A nanobody against a bacterial glutaredoxin

An aspartate, flanked by two valines on a strand, put a negative charge amid the greasy side chains of this site. It belonged to our target, a glutaredoxin from Pseudomonadota, and our binder was a nanobody. Every structure and binding outcome here was predicted by computer, and none was measured.

The target sequence: MEDLKQQMQDLVTLNPVVLFMKGTKSFPTCGFSGRAAQILKACGVNFVDVNVLADPEIVPVLRDFANWPTIPVLYINGEFIGGADIMTEMYQNGELQQKLAGLTRAVA

The starting nanobody: EVQLVESGGGLVQAGGSLGLSCSASGLASRFYTNGWYRQAPGKQREFVARIERDGSTNYADTVKGRFTISRDNAKNTVYLQMNSLKPEDTAVYYCSSYLEGYAEYWGQGTLVTVSS

Predicted structure:
Amino acid sequence: MEDLKQQMQDLVTLNPVVLFMKGTKSFPTCGFSGRAAQILKACGVNFVDVNVLADPEIVPVLRDFANWPTIPVLYINGEFIGGADIMTEMYQNGELQQKLAGLTRAVA
Amino acid sequence: EVQLVESGGGLVQAGGSLGLSCSASGLASRFYTNGWYRQAPGKQREFVARIERDGSTNYADTVKGRFTISRDNAKNTVYLQMNSLKPEDTAVYYCSSYLEGYAEYWGQGTLVTVSS
Repeated sequence: MEDLKQQMQDLVTLNPVVLFMKGTKSFPTCGFSGRAAQILKACGVNFVDVNVLADPEIVPVLRDFANWPTIPVLYINGEFIGGADIMTEMYQNGELQQKLAGLTRAVA
Repeated sequence: EVQLVESGGGLVQAGGSLGLSCSASGLASRFYTNGWYRQAPGKQREFVARIERDGSTNYADTVKGRFTISRDNAKNTVYLQMNSLKPEDTAVYYCSSYLEGYAEYWGQGTLVTVSS
């Protein structure tokens, strides 16, 4: 548990956009996860997808790590953002696009 | 700080076997595509083997059936078992951890010499 929690911290620190989801970005297995992935694709950002179903330990540890009860969970630059409903709201009002600005082109 | 450290290289006779390890720190190999590449003197670096996040594997035709890539998530280590070694397998072997469109990390390399 503590090792996996540290691994999640390292992942969100090393990768600007991380989406913990059910399934993968190409094959979501849950409607909420599918919507979250579609929103990020519509924003034109590359992101790391973590299939929480790949290991039964992931969901319990993620709930504790993120202090959030549901899947999906989005992180941007190591900051917890929210799940599918929060992402939808932020996409509709432009806030998500602002937080993602520059990340897809951060080749610098 | 991310570090990938290869070990297990050395001198081995043709037909022999050698196991390489890639120990990772600062990242969890389970969340990345992990690969082995090699570069012989005077040649371009070439793909050897890859293991995906879901555990599926892929091999270069020149090593298929002789080499096996595996990953131990608990030890945060990726392995390359090399059997039936040939002199043309002589190269510096590099491990990598990669996510499409994002980070690509490399180890320092470990030399494998296969004598005839």

Numbering ran sequentially along each chain, without an antibody scheme. The aspartate was the target's D49, and it formed a salt bridge with the binder's R53, in CDR2. The binder's CDR1 lay along the target helix carrying L4, Q7, L11 and L14, while CDR3 met the strand at V48 and the nearby loops. Each round made swaps in the working design, meaning the best so far, and was judged against it.

Round 1. The predicted binding outcome for R30H/R53G, compared with the working design, was a large loss. In CDR1, R30 had rested on the target's L4 and paired with its D55, while R53 had held both the side chain and backbone of the target's D49. The variant could not be placed reliably. Histidine is short and mostly neutral, and glycine has no side chain, so lost charge pairing was a likely cause.

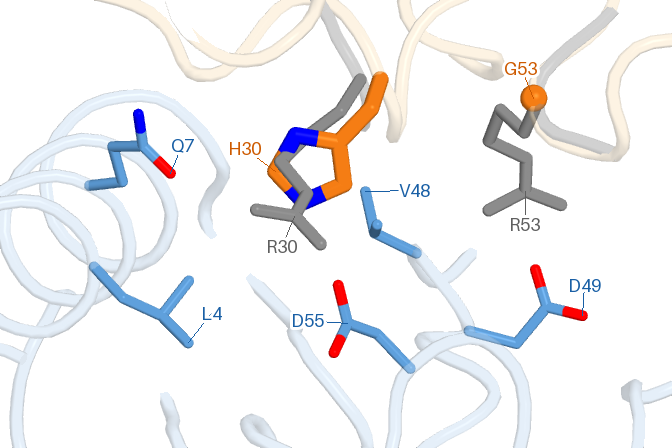
R30H/R53G laid onto the earlier pose, with old side chains in gray, new ones in orange, and target residues including L4, D49 and D55 in blue. Each close-up shows one of several predicted models, with close polar atoms joined by dashes; the text follows the consensus of the predictions, so the two can differ.

Round 2. The F31P/Y102I variant was predicted to be much less able to bind the target. F31, in CDR1, had nestled against the target's Q7, L11 and V50. Y102, in CDR3, had covered the target's N15, P16, N46 and V48 and hydrogen-bonded to the N46 backbone. No dependable pose emerged. Both rings were gone, and proline may also have bent CDR1.

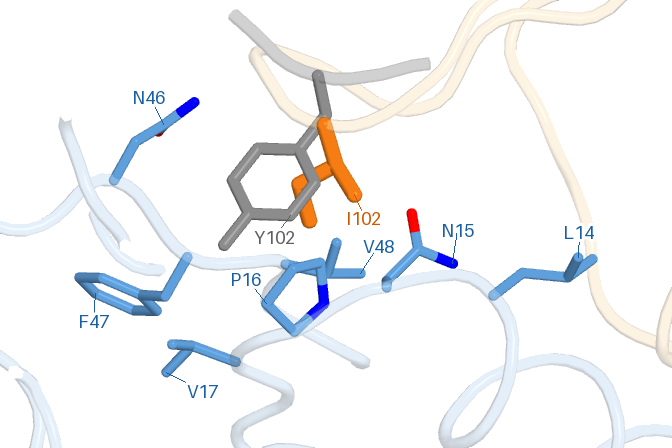
Y102I laid onto the earlier pose, near target N15, P16, N46 and V48.

Round 3. Next came F31L/Y102H. Predicted affinity worsened sharply, and the binder's placement was again uncertain. Leucine kept position 31 greasy but lacked the flat ring that had spanned the target's helix and strand. That may have mattered, though the histidine could equally have been responsible.

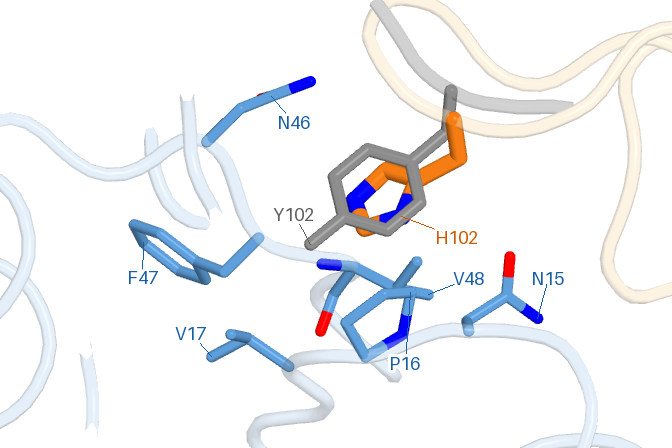
Y102H laid onto the earlier pose, near target N15, P16, N46 and V48.

Round 4. For A28H/R53S, the predicted outcome was a large loss, with no trustworthy pose. The small A28 in CDR1 had sat against the target's Q7, where histidine might have been crowded. Serine at 53, meanwhile, had neither the charge nor the length to replace arginine's salt bridge with the target's D49.

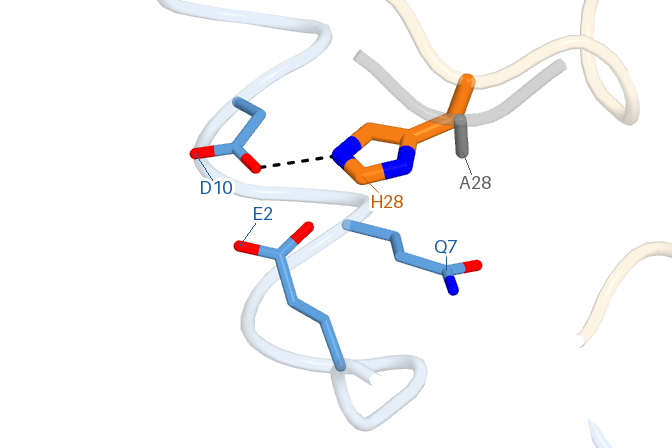
A28H with target E2, Q7 and D10.

Round 5. The T33I variant was expected to bind far less well. T33, in CDR1, had made no lasting contact with the target, yet with isoleucine there the complex could not be modelled with confidence. The contacts offered no explanation.

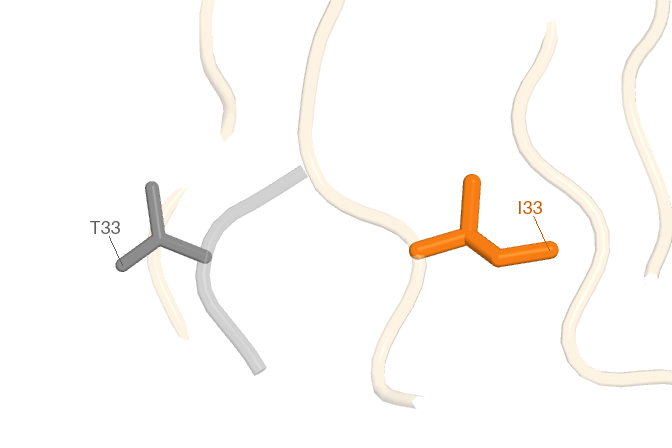
T33I laid onto the earlier pose, with no target residue close enough to draw.

Round 6. We then saw G101S/Y102F. Predicted affinity fell steeply, and no reliable pose was found. In CDR3, G101 had only grazed the target's N46. Phenylalanine kept the ring at 102 but dropped its hydroxyl, while serine may have restricted a backbone that needed glycine's freedom. The effects could not be separated.

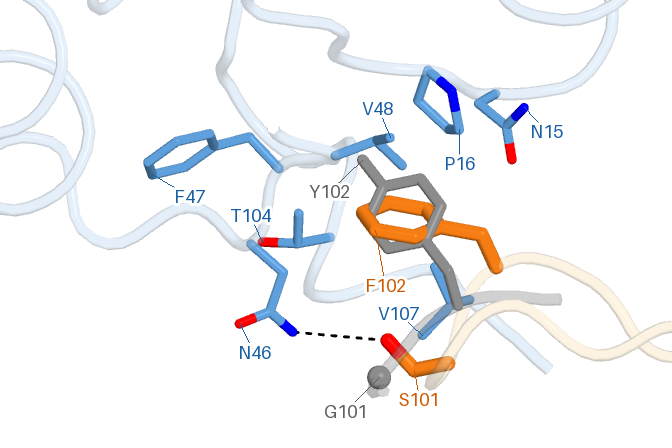
G101S/Y102F with target N15, P16, N46 and V48.

Round 7. The computed outcome for F31W/R53F was a large loss, with the binding position left unresolved. Tryptophan may have been too bulky for the space by the target's Q7, L11 and V50, and phenylalanine offered no charge to the target's D49. The working design was still the starting nanobody.

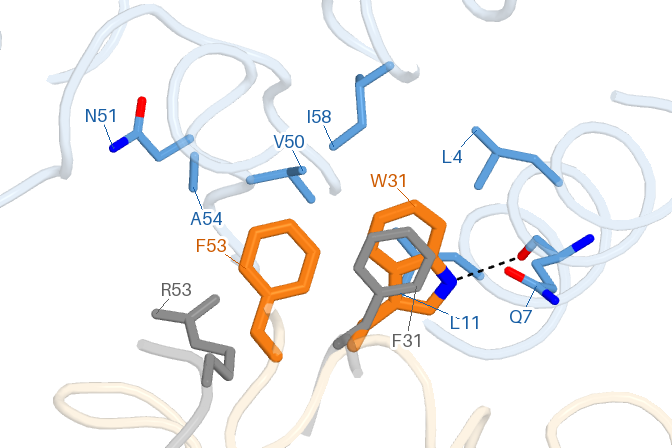
F31W/R53F with target L4, Q7, L11 and V50.

Round 8. The G26S variant was predicted to bind much more weakly. G26, in CDR1, had only brushed the target's D10 and L14, and the serine version had no convincing pose. Such faint contacts did not account for so large a change.

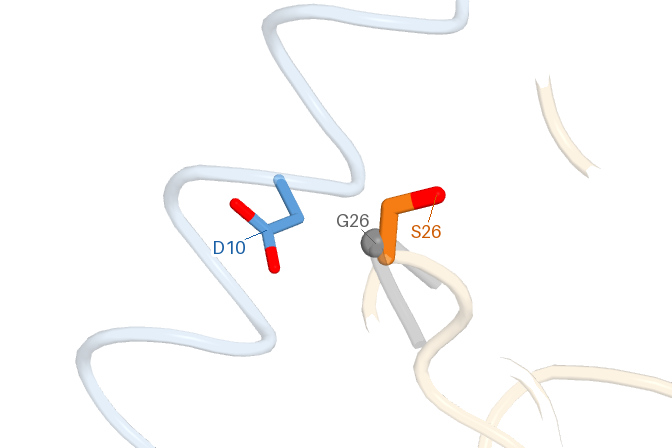
G26S with target D10.

Round 9. Next was S29L/Y102S. Predicted affinity improved, and this became the working design. Position 29, in CDR1, had no persistent target contact before or after. S102 gave up the tyrosine's packing and hydrogen bond, merely skimming the target's N15 and V48. But the binder's E100 gained a salt bridge and a backbone hydrogen bond with the target's K25. Perhaps the smaller residue let CDR3 settle toward that lysine, though neither swap was tested alone.

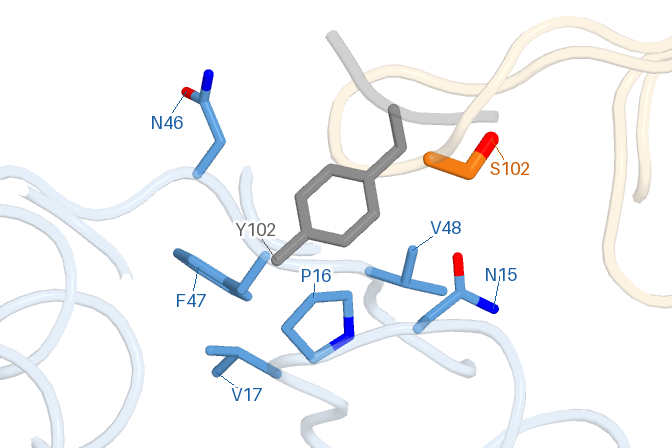
Y102S with target N15, P16, N46 and V48.

Round 10. The predicted outcome for G26R was a gain, and the swap was kept. Like the glycine, R26 made only glancing contact with the target's D10 and L14. Attraction to the acidic D10 was plausible, and would have distinguished arginine from the earlier serine, but no salt bridge appeared.

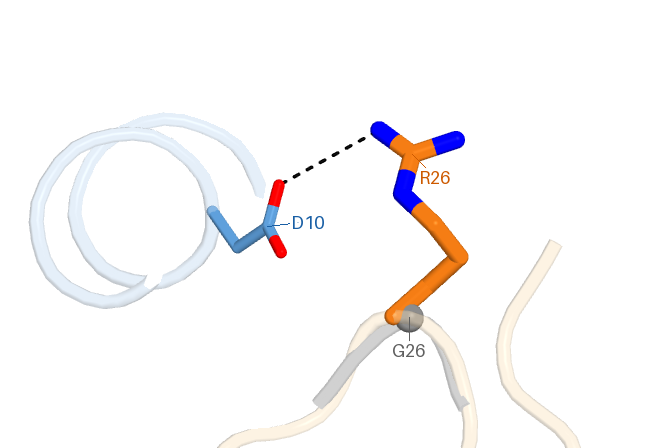
G26R with target D10.

Round 11. The R26K/Y32S variant was expected to be far less able to bind. Lysine kept the charge and light touch at 26. In CDR1, Y32 had leaned on the target's L11 and hydrogen-bonded to its N15, and serine did neither. The binder's S102 picked up N15 and its Y105 settled on the target's L14, but E100 lost its salt bridge to the target's K25. The missing tyrosine seemed the likelier cause.

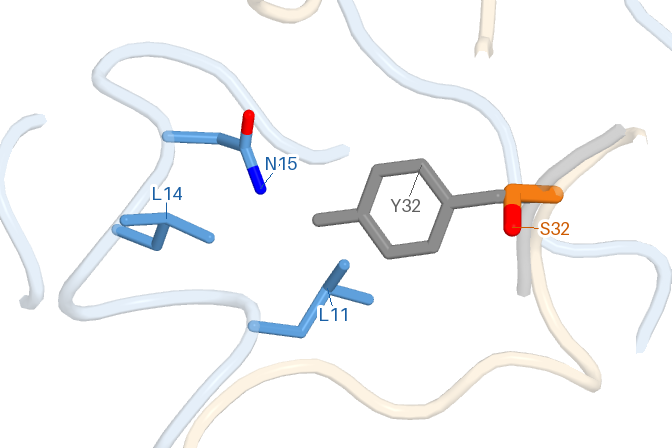
Y32S with target L11, L14 and N15.

Round 12. Then came E100Y/G101F. Predicted affinity worsened. F101 lay against the target's N46, F47 and V48, which glycine had only grazed, but Y100 lost the glutamate's hold on the target's K25. The added packing apparently did not repay the loss of that charge pair.

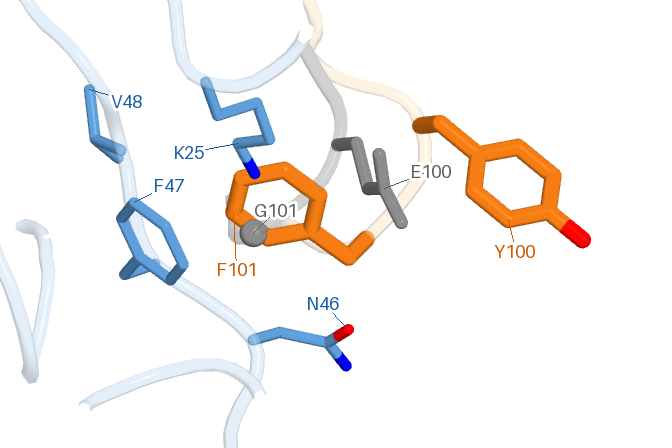
E100Y/G101F with target K25, N46, F47 and V48.

Round 13. For L99S/Y105R, the modelled outcome was a loss. In CDR3, L99 had made a hydrophobic contact with the target's V48, which the small, polar serine did not maintain. Position 105 just brushed the target's L14 either way, so the lost leucine was the more probable reason.

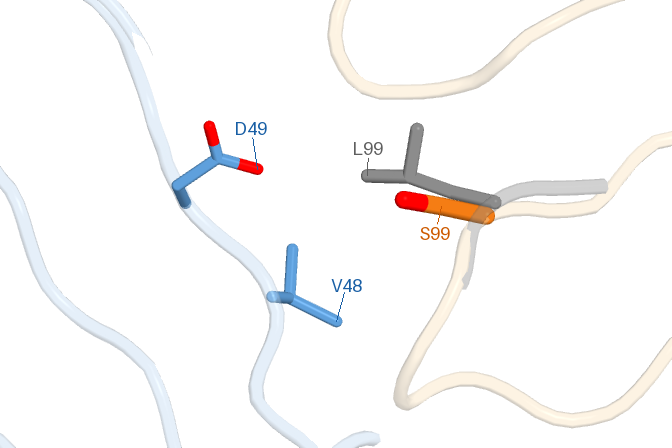
L99S with target V48 and D49.

Round 14. The R30N variant was predicted to bind far more weakly. Asparagine lost the packing on the target's L4 and the salt bridge to its D55. This swap came alone, making it our clearest evidence that position 30 benefited from arginine's long stem and charged tip.

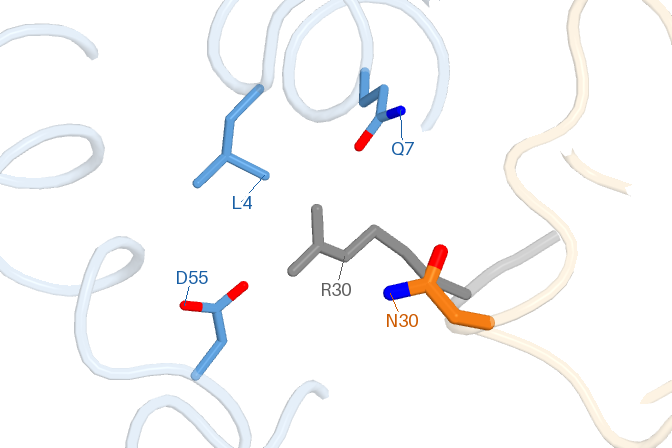
R30N with target L4, Q7 and D55.

Round 15. Next came S102D. Predicted affinity dropped sharply. D102 gained a hydrogen bond to the target's N46, but the binder's E100 lost its packing, backbone hydrogen bond and salt bridge with the target's K25. Another negative charge so close to E100 may have rearranged the loop.

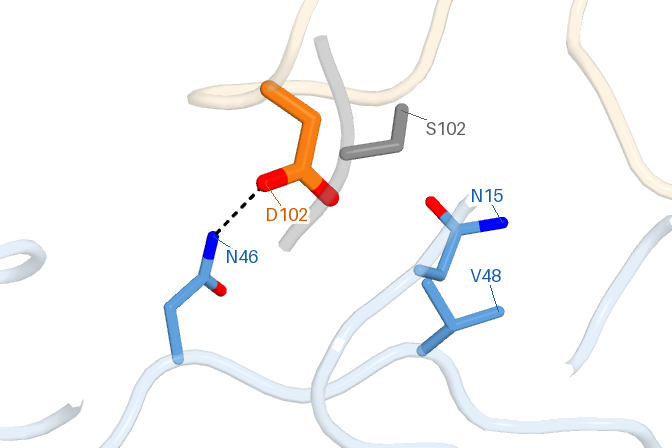
S102D with target N15, N46 and V48.

Round 16. The predicted outcome for T33I/E100D was a gain, and both swaps entered the working design. The shorter D100 kept the glutamate's interactions with the target's K25 and added a hydrogen bond to its N46. I33, like the threonine, made no sustained target contact. The new bond was a tempting explanation, but E100D was never tested alone. T33I had fared badly in the starting nanobody, so its effect seemed to depend on context.

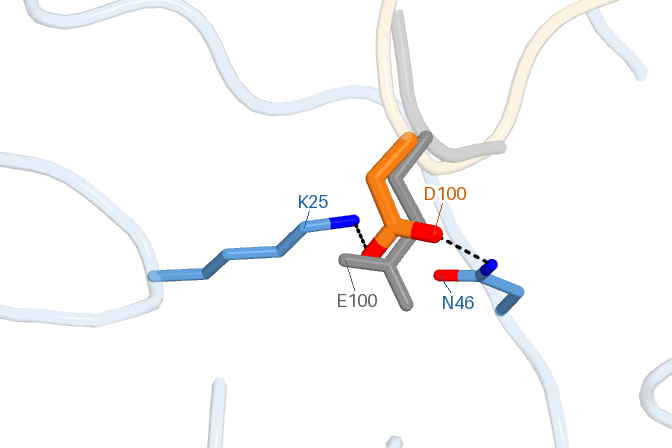
E100D with target K25 and N46.

Round 17. The R30Y/G101S variant was expected to bind much less well, and it had no dependable pose. Tyrosine offered bulk but no positive charge for the target's D55. Serine also replaced a glycine lying lightly against the target's N15, K25 and N46 to V48, where room may have been scarce.

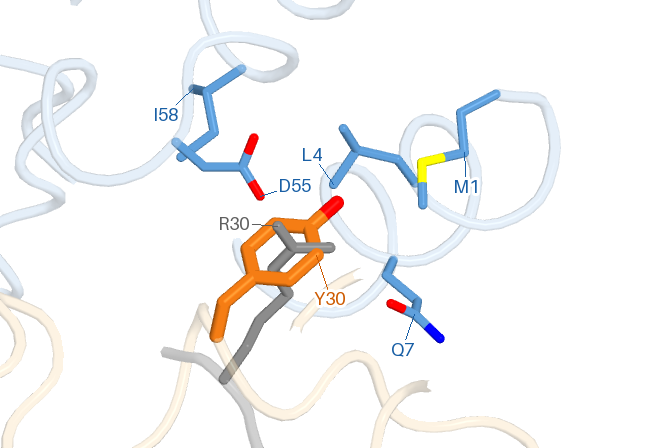
R30Y with target L4, Q7 and D55.

Round 18. We then saw R30S/R53I. Predicted affinity worsened greatly, and the binder could not be confidently positioned. As in round 1, both arginines were gone, and neither serine nor isoleucine could form a salt bridge with the target's D55 or D49.

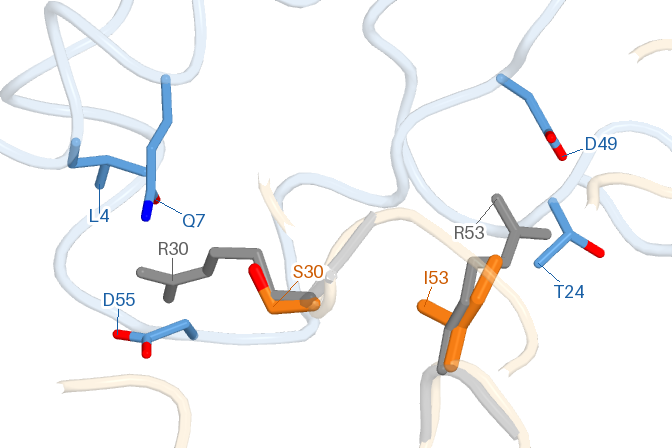
R30S/R53I laid onto the earlier pose, near target L4, D49 and D55.

The best design overall came from round 16 and carried G26R/S29L/T33I/E100D/Y102S. It was predicted to bind far better than the starting nanobody, with a confidently modelled interface.

The final sequence: EVQLVESGGGLVQAGGSLGLSCSASRLALRFYINGWYRQAPGKQREFVARIERDGSTNYADTVKGRFTISRDNAKNTVYLQMNSLKPEDTAVYYCSSYLDGSAEYWGQGTLVTVSS

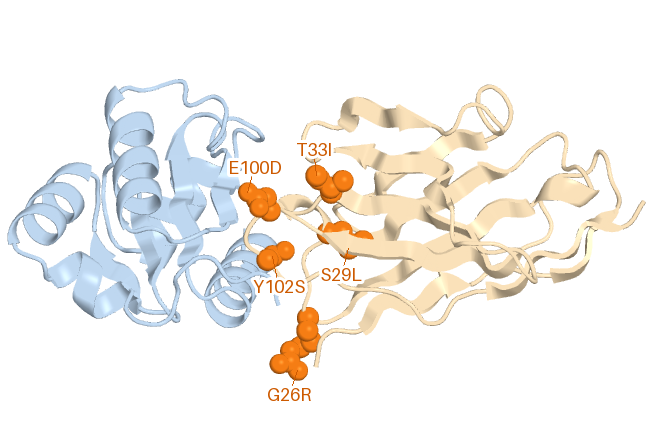
The whole final complex, with the target pale blue, the binder pale orange, and side chains that differ from the start as orange spheres.

So what did this target want? The predictions favored matched charges: arginine at binder position 30 for the target's D55 and L4, arginine at 53 for its D49, and an acid at 100 for its K25, with aspartate also reaching its N46. They favored hydrophobic cover too, with the binder's F31 and Y32 on the target's L11 and the binder's L99 on V48, while the binder's V2 and A28 rested on the target's L14 and Q7. Support for positions 31, 32, 53, 99 and 100 came from paired swaps, so it was less direct than for 30.

At the edges, the predictions favored arginine at binder position 26, glycine at 101 and a small, neutral serine at 102, the last alongside L29. They argued against removing the interface arginines, trimming the hydrophobic side chains, placing an acid at 102, or accepting a new CDR3 contact at the cost of the hold on the target's K25.